The target is large ribosomal subunit protein bL25 from Similichlamydia.

Target sequence: MHIQKRSLRGKGFLKGLRLAGRIPAVLHDPAGSSEAISVDKKELARLFALYRGRVASVRFVLIDQEGNRSSSLVKEIQHSFVDYEILHLDFCLLELSRRVSVNVPIFLRGGEECVGLKQGGVLRQVIRRLRVKCLPDDIPSCFELDISGLQMKKSMRLSSLAIPENVMPLTDLDQVVVVVAKR

Starting minibinder sequence: QRDFTVTMRRQIVPVDGGRLQPTYIFIVNFNGQIEIYIYTGDAANEEEVERRAEEIRREIIREVRAR

A model of the two together, with the target as the first chain:
């Protein structure tokens, strides 16, 4: 009986889920336990398209049949190298008093006014996300970096980001985020 | 507080054993912050699940207005 259940959960079961339009996922508890779940493929793709680059910072609230709410984040997304489809998701349950590590996207602002680009430079963003540690309620949706004054052959570093005091960066702030290079 | 939207979507999802399970997805956009609520009901009583989902929708709206 238990052996039969384990064999039905192998590659064939997961392939059947995906053929039915479901993406297998795991919900991880901070205490170390996990629960196997599935997510609708069409709805996930729609959300990803709407919130591209920010899905990892979007809070998901799971409501069970008793009305209990569990807040979570998407911890990892596994993609197919062939067709870019999502193969698997990892969710992480949140505890409001426990700090979590998350990758926050960095968006550039002021590119149309950017001095170096107007002079014919080429913009190259080297770092697209900053890994931070903070409480769930303190997670920024993104960081914005104003590049309007960025000159030819100049760069901006992570230290130029406005990082709130309640957010701890986990990467050396001396690293280069963006550069304007000569053609 | 000022600008928000709450959108509810209903999906019926097959689960283990071939049962169909209603799932309600609530997308909250409050001042550009996105929260996604997912309520999965028991297929045994679809009318009760729909009623619970509507109650949840009203609860979410009330909570967001109080922010």
């Amino acid at each position: 009986m238990h052996i039969q259940k384990r064999s039905l959960r192998g590659k064939g079961f997961l392939k059947g889920l995906r053929l039915a339009g479901r993406i297998p996922a795991v919900l991880h508890d901070p205490a170390g336990s996990s629960e196997a779940i599935s997510v609708d493929k069409k709805e996930l793709a729609r959300l990803f398209a709407l919130y591209r680059g920010r899905v990892a910072s979007v809070r998901f609230v799971l409501i069970d049949q008793e009305g209990n709410r569990s807040s979570s984040l998407v911890k990892e997304i596994q993609h197919s190298f062939v067709d870019y489809e999502i193969l698997h998701l990892d969710f992480c349950l949140l505890e409001l008093s426990r700090r979590v590590s998350v990758n926050v996207p960095i968006f550039l602002r002021g590119g149309e006014e950017c001095v170096g680009l107007k002079q014919g430079g080429v913009l190259r963003q080297v770092i697209r996300r900053l890994r931070v540690k903070c409480l769930p309620d303190d997670i920024p949706s993104c960081f914005e970096l104003d590049i309007s004054g960025l000159q030819m052959k100049k760069s901006m570093r992570l230290s130029s980001l406005a990082i709130p005091e309640n957010v701890m960066p986990l990467t050396d702030l001396d690293q280069v985020v963006v550069v304007v290079a000569k053609r | 507080q000022r600008d928000f939207t709450v959108t509810m979507r209903r999906q019926i999802v097959p689960v283990d054993g071939g049962r169909l399970q209603p799932t309600y997805i609530f997308i909250v956009n409050f001042n550009g912050q996105i929260e996604i609520y997912i309520y999965t009901g028991d297929a045994a009583n679809e009318e009760e699940v729909e009623r619970r989902a509507e109650e949840i929708r009203r609860e979410i709206i009330r909570e967001v207005r109080a922010r």

All structures and binding effects here are computed rather than measured, so they may be mistaken.

Is the T7R+Q11R+I36V+Y39F variant predicted to hold the target more tightly than the starting design, our first baseline? The binder's I36 rests against target L47, V58 and F60 and forms backbone hydrogen bonds with R59 and V61. Binder Y39 leans on target I63, Q11 grazes target D40 and E43, and T7 has no lasting contact.

Result: Seemingly not; its predicted grip loosens. The variant cannot be placed reliably on the target, and no single change can be blamed.

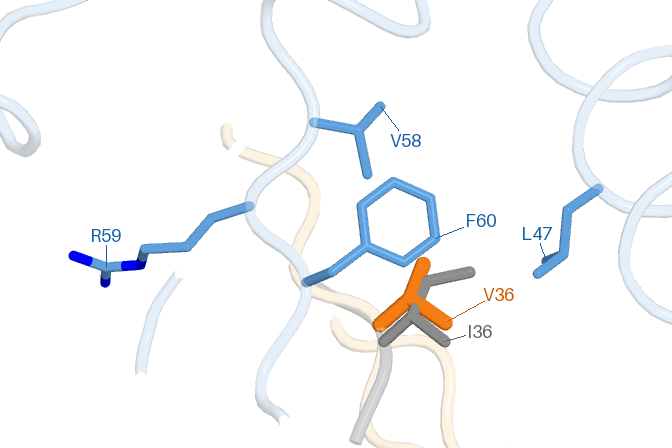
I36V beside target L47, V58, R59 and F60, with the old side chain in gray, the new one in orange and target residues in blue. Only one of the repeated predictions is pictured each time, with dashes for its possible hydrogen bonds; the text goes by what most predictions agree on, which may be fewer bonds.

Is T40H+R52I+E59A+E63T predicted to bind better or worse than the baseline? On the binder's helix, E59 and E63 form salt bridges with target R69, and R52 hydrogen-bonds to the backbone of target Q65. T40, on the binder's third strand, brushes target I63 and Q65.

Result: Far worse, by prediction, with no trustworthy bound structure. Removing both acidic partners of target R69 is a plausible cause, though the other changes may contribute.

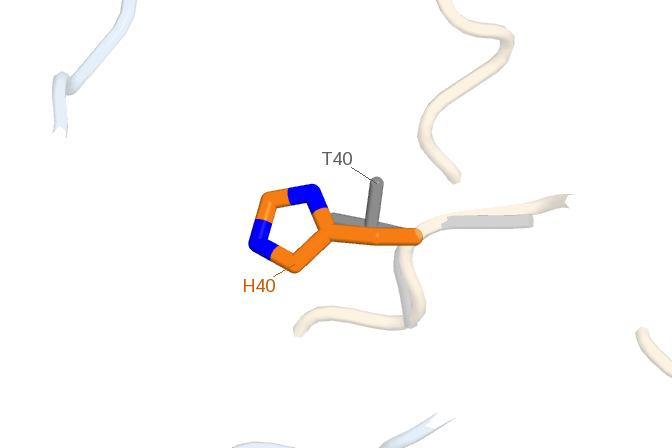
T40H, with the variant overlaid on the earlier design's pose.

Q11R+Q33R+I36V+T40S: good idea or bad idea for predicted binding? Q11, on the binder's first strand, only skims target D40 and E43. Along its third strand, Q33 has no regular partner, I36 sits on the target's hydrophobic patch, and T40 lightly touches target I63 and Q65.

Result: Good idea; predicted affinity rises, and this becomes the baseline. R11 forms salt bridges with target D40 and E43, despite lying against the positive K42. R33 hydrogen-bonds to the backbone of target I139. V36 keeps its backbone bonds but gives up target V58, and S40 behaves much like T40. Matching an arginine to an acidic patch probably helps, although its effect is not isolated.

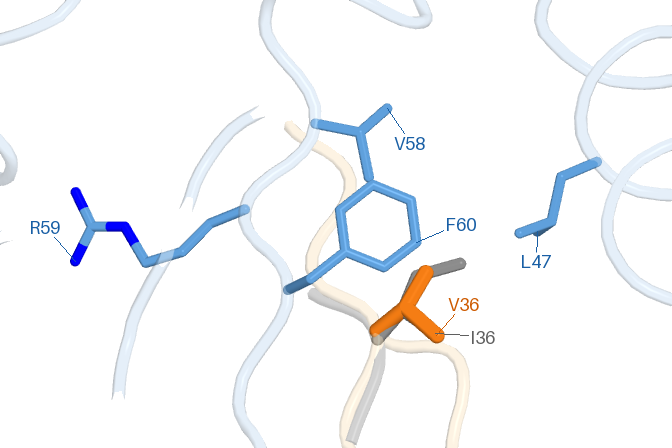
I36V with target L47, V58, R59 and F60.

Does I25T+I27T+R33K+E35K tighten the modelled hold? On the binder's second strand, I25 lies against target E43, and I27 against target L47 and Y51. Binder R33 bonds to the backbone of target I139, while E35 just reaches target R59.

Result: Seemingly not; the computed grip loosens sharply, and no dependable complex emerges. T27 may cover the hydrophobic patch poorly, and K35 may repel target R59.

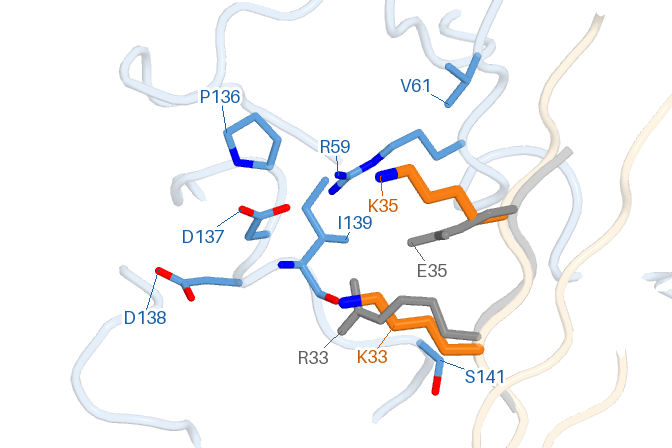
R33K and E35K overlaid on the earlier pose, near target R59, D137 and I139.

Would P14Y+I34V+I38D+I56W be expected to bind better or worse? Binder I38 pairs its backbone with target V61 and I63 and rests its side chain on L62. Binder I34 contacts target Y51, V58 and R59, I56 meets target I63, and P14 has no stable contact.

Result: Much worse than the baseline in the prediction, which leaves the binder's placement uncertain. One suspect is D38, which would put a charge against the nonpolar target L62.

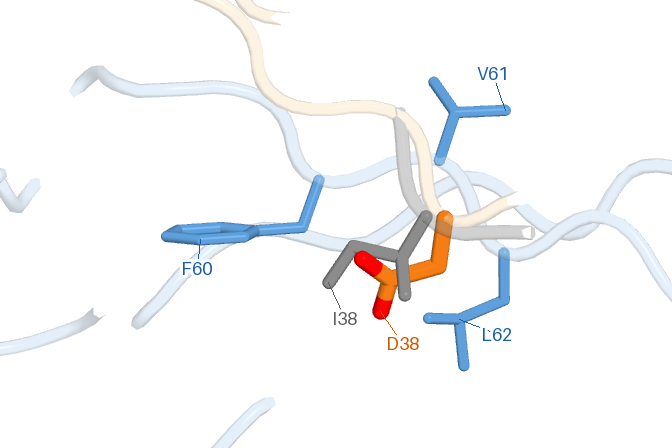
I38D overlaid on the earlier pose, with target F60, V61 and L62.

Is I25T alone a good or bad idea for computed binding? The binder's isoleucine presses against target E43.

Result: Good idea; modelled affinity rises, and T25 joins the baseline. It only grazes target E43, and binder R9 stops leaning on target R46. A small polar side chain may suit this charged surface better than a greasy one. The earlier loss involving I25T therefore probably came from its companions or their combination.

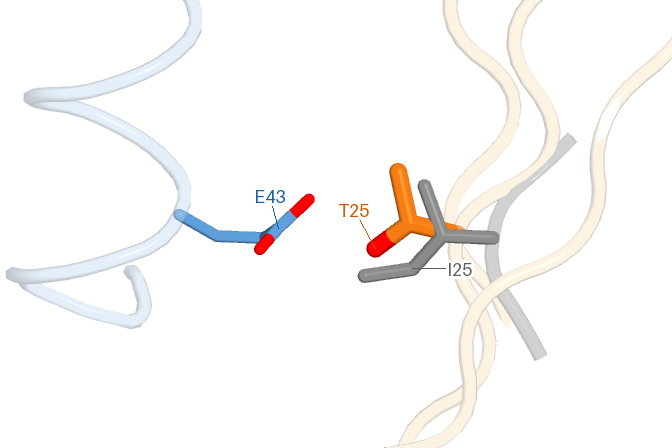
I25T next to target E43.

Is R9I predicted to hold on more tightly? R9, on the binder's first strand, sits near another positive charge, target R46.

Result: Seemingly not; the predicted grip weakens. I9 settles against target E43. The change removes a possible repulsion, but it also puts a nonpolar group beside an acid, where arginine's charge may have been useful.

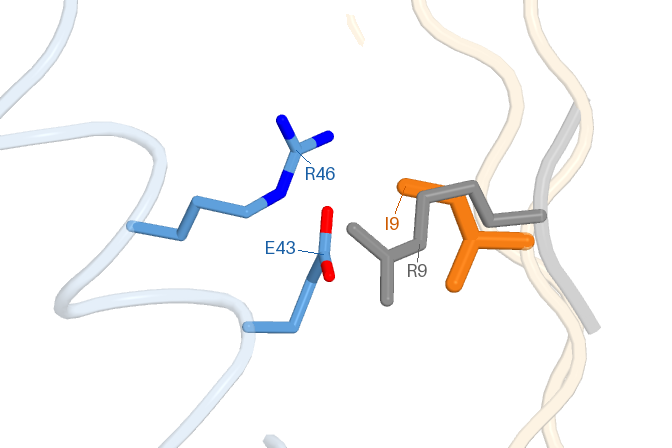
R9I with target E43 and R46.

Is D16W+T25V+R33V+D42P predicted to bind better or worse than the baseline? Binder R33 now hydrogen-bonds to the backbone of target D137 and lies near target R59. The others make glancing contacts: D16 with target Q4, R6, F13 and L17, T25 with target E43, and the loop residue D42 with target Q65.

Result: Far worse, as computed. None of the new residues keeps a steady contact, although binder E35 comes to rest on target R59. Losing the R33 hydrogen bond or the T25 hydroxyl could matter, but their effects cannot be separated.

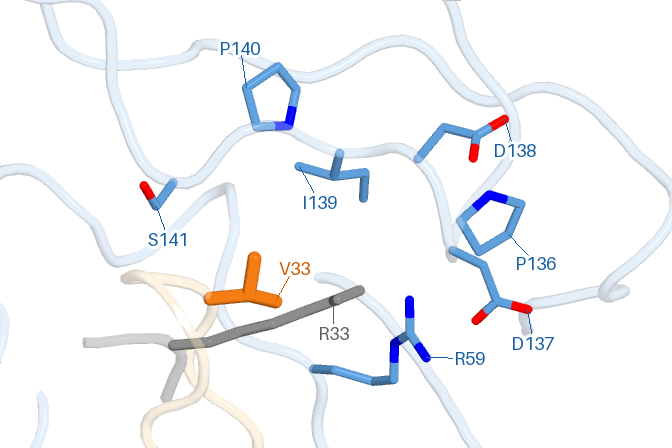
R33V near target R59 and the stretch from P136 to S141.

P14W: good idea or bad idea for modelled binding? This proline in the binder's first strand just brushes target A20 and R22.

Result: Bad idea; predicted binding drops. For all its size, W14 finds no consistent partner. Elsewhere, binder R9 gains contact with target R46, and binder I38 with target H2, so the contacts do not readily explain the drop.

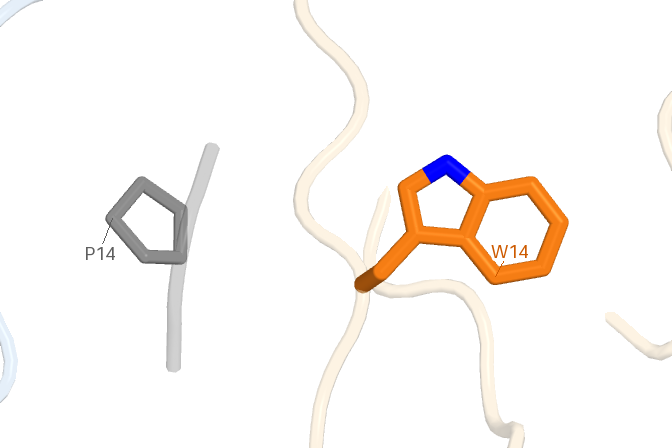
P14W, with the earlier binder overlaid on the variant's pose.

Does I56T give a firmer predicted hold? I56 reaches from the binder's helix to target I63.

Result: Seemingly not; the modelled grip stays similar, and the baseline keeps I56. T56 scarcely reaches target I63, while binder R9 gains contact with target R46. Close packing at position 56 appears dispensable.

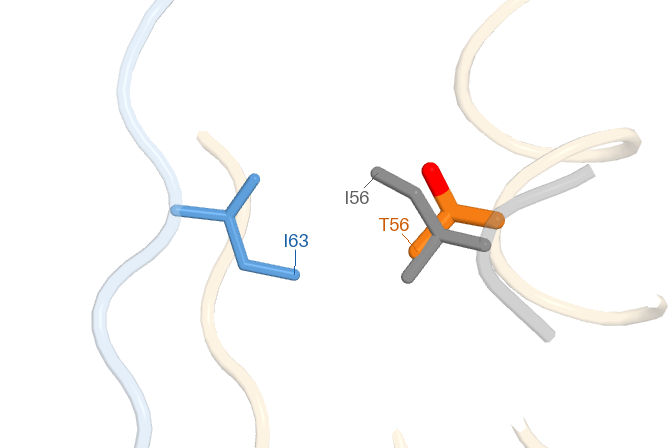
I56T beside target I63.

Would V13D+I34V+V36A+S40E be expected to bind better or worse? Binder I34 covers target Y51 and V58, V36 covers target L47 and F60, and both make backbone hydrogen bonds across the interface. Binder V13 skims target R22 and D40, and S40 skims target H2, I63 and Q65.

Result: Far worse than the baseline, by prediction, and no convincing bound arrangement appears. Shrinking positions 34 and 36 together may leave the hydrophobic patch underfilled, though the added acids could also hurt.

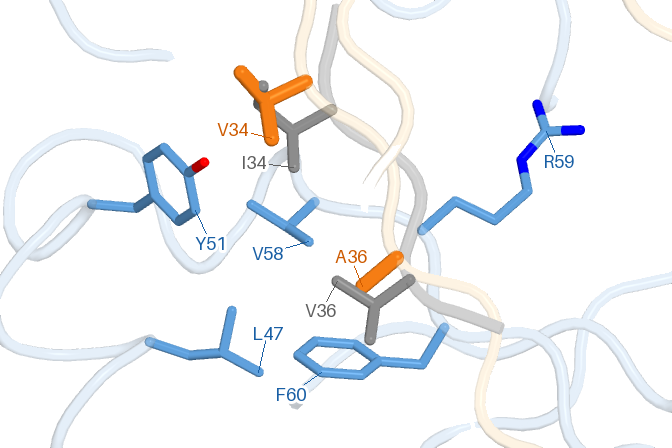
V36A and I34V overlaid on the earlier pose, with target L47, Y51, V58 and F60.

Is S40F a good or bad idea for predicted binding? The binder's small serine makes only faint contact with target H2, I63 and Q65.

Result: Bad idea; computed binding falls. F40 lies against target H2 and forms a backbone hydrogen bond with target I63, but binder R11 loses its salt bridge to target D40. That loss may outweigh the local gains.

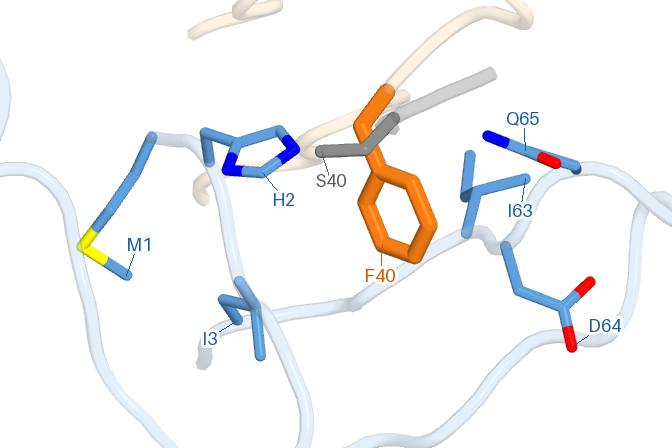
S40F among target H2, I63, D64 and Q65.

Is R52F expected to cling more tightly? In this baseline, R52 on the binder's helix only grazes target G67.

Result: Seemingly not; the predicted grip loosens greatly. F52 finds no lasting contact, and the binder shifts. Its I38 and I56 come away from target L62 and I63, while its R9, E35 and Y37 settle onto target R46, R59 and R69, respectively. Arginine may help position the binder despite touching so little of the target.

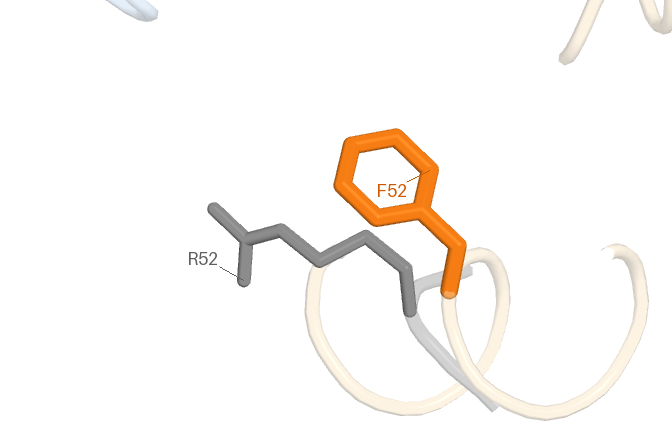
R52F, with the earlier binder superimposed on the variant's pose.

Is N29D predicted to bind better or worse than the baseline? N29, on the binder's second strand, has no regular contact with the target.

Result: Better, according to the prediction, so D29 is carried forward. It has no steady contact either. Elsewhere, binder R9, T25 and I27 gain packing against target R46, L47 and Y51, respectively, while binder I38 and I56 lose theirs against target L62 and I63. The benefit may be indirect, through charge or seating, but the contacts do not settle it.

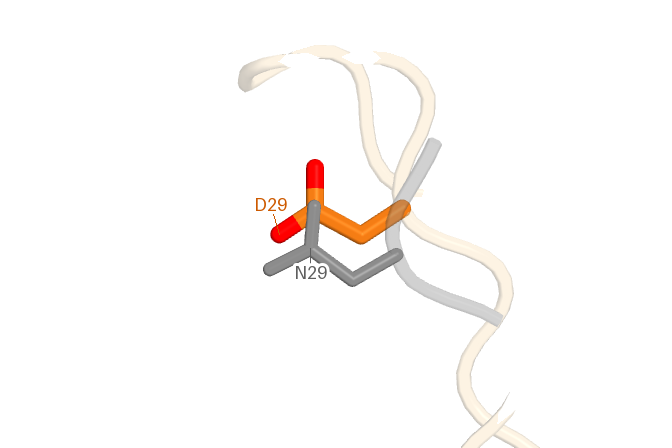
A close view of N29D on the binder.

Q21E+I34P+V36I+Y39F: good idea or bad idea for computed binding? Binder I34 lies on target Y51 and V58 and shares a backbone bond with R59. Binder V36 meets target L47 and F60, Y39 meets target I63 and D64, and Q21 brushes target H2.

Result: Good idea; expected affinity rises, and all these changes enter the baseline. I36 extends its reach to target Y51 and V58. P34 still covers that pair but loses the backbone bond, consistent with proline having no amide hydrogen. F39 adds target Q65, which also gains a hydrogen bond with binder S40, and E21 has no stable partner. Binder I27 and I38 lose packing with target L47 and F60, respectively. Fuller coverage by I36 may help, but no one change can claim the gain.

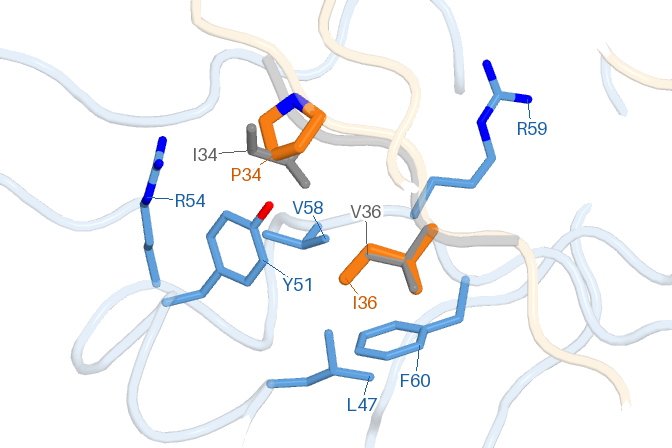
V36I and I34P with target L47, Y51, V58, R59 and F60.

Is I36M predicted to hold the target more tightly? Binder I36 nestles among target L47, Y51, V58 and F60, with its backbone bonded to R59 and V61.

Result: Seemingly not; the modelled grip is far weaker, with no reliable placement on the target. Methionine is hydrophobic too, so shape probably matters. Isoleucine and valine both branch close to the backbone and favor strands, whereas methionine is longer and more flexible.

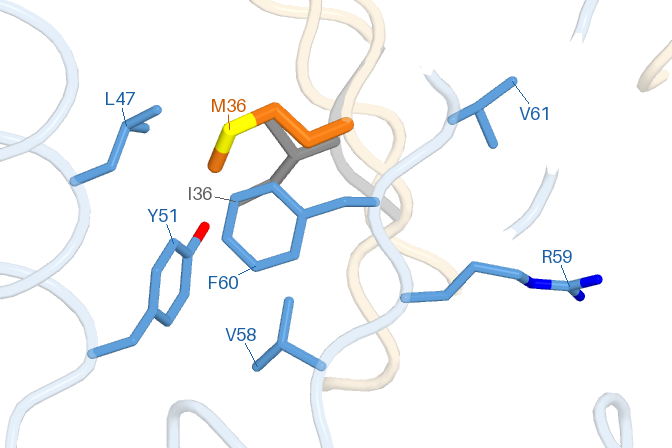
I36M overlaid on the earlier pose, among target L47, Y51, V58 and F60.

Would R11K be expected to bind better or worse? Binder R11 lies against target D40 and K42 and forms a salt bridge with D40.

Result: Far worse than the baseline in the prediction. K11 keeps the salt bridge but loses the packing. Binder T23, T25 and F39 also lose their packing with target D40, E43 and Q65, respectively. Charge alone seems insufficient, and arginine's broad, flat tip may help seat the surrounding interface.

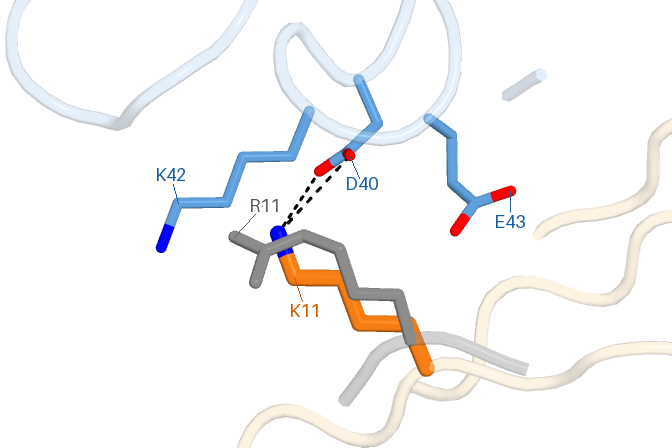
R11K with target D40, K42 and E43.

The best design overall carries Q11R+Q21E+I25T+N29D+Q33R+I34P+Y39F+T40S, with position 36 back at isoleucine. It is predicted to bind far better than the start, through a confidently modelled interface.

Final sequence: QRDFTVTMRRRIVPVDGGRLEPTYTFIVDFNGRPEIYIFSGDAANEEEVERRAEEIRREIIREVRAR

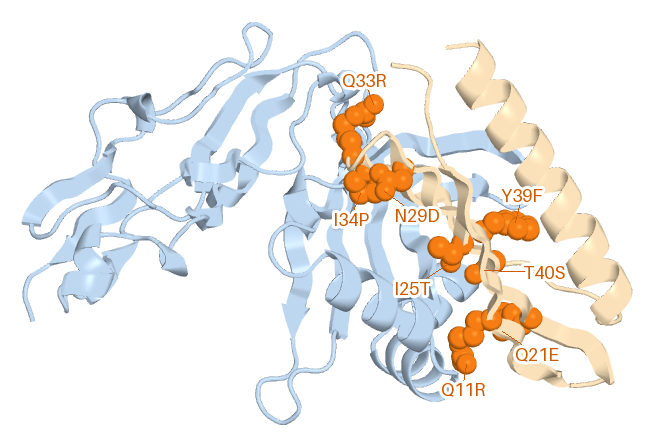
The whole final complex, with the target in pale blue, the binder in pale orange and side chains that differ from the start as orange spheres.

So what does this target want? The predictions favor a binder strand whose positions 36 and 38 pair backbone to backbone with target R59, V61 and I63. Along that strand they favor nonpolar side chains: P34 and a branched I36 over the target patch of L47, Y51, V58 and F60, I38 on target L62, and aromatic rings at 37 and 39 around target I63. Binder I27 adds cover for target Y51.

Around this core, the predictions favor arginine at binder position 11 for target D40, and arginine at 9 and threonine at 25 near target E43. Aspartate at 29 and arginine at 52 are preferred despite little direct contact. The best design also keeps acids at 35, facing target R59, and at 59 and 63, facing target R69, though none was tested alone. The changes to avoid, by these predictions, are methionine at 36, lysine at 11, isoleucine at 9 and bulky aromatics at 14, 40 or 52. With less certainty, they also argue against a charge at 38 and against shrinking 34 and 36 together.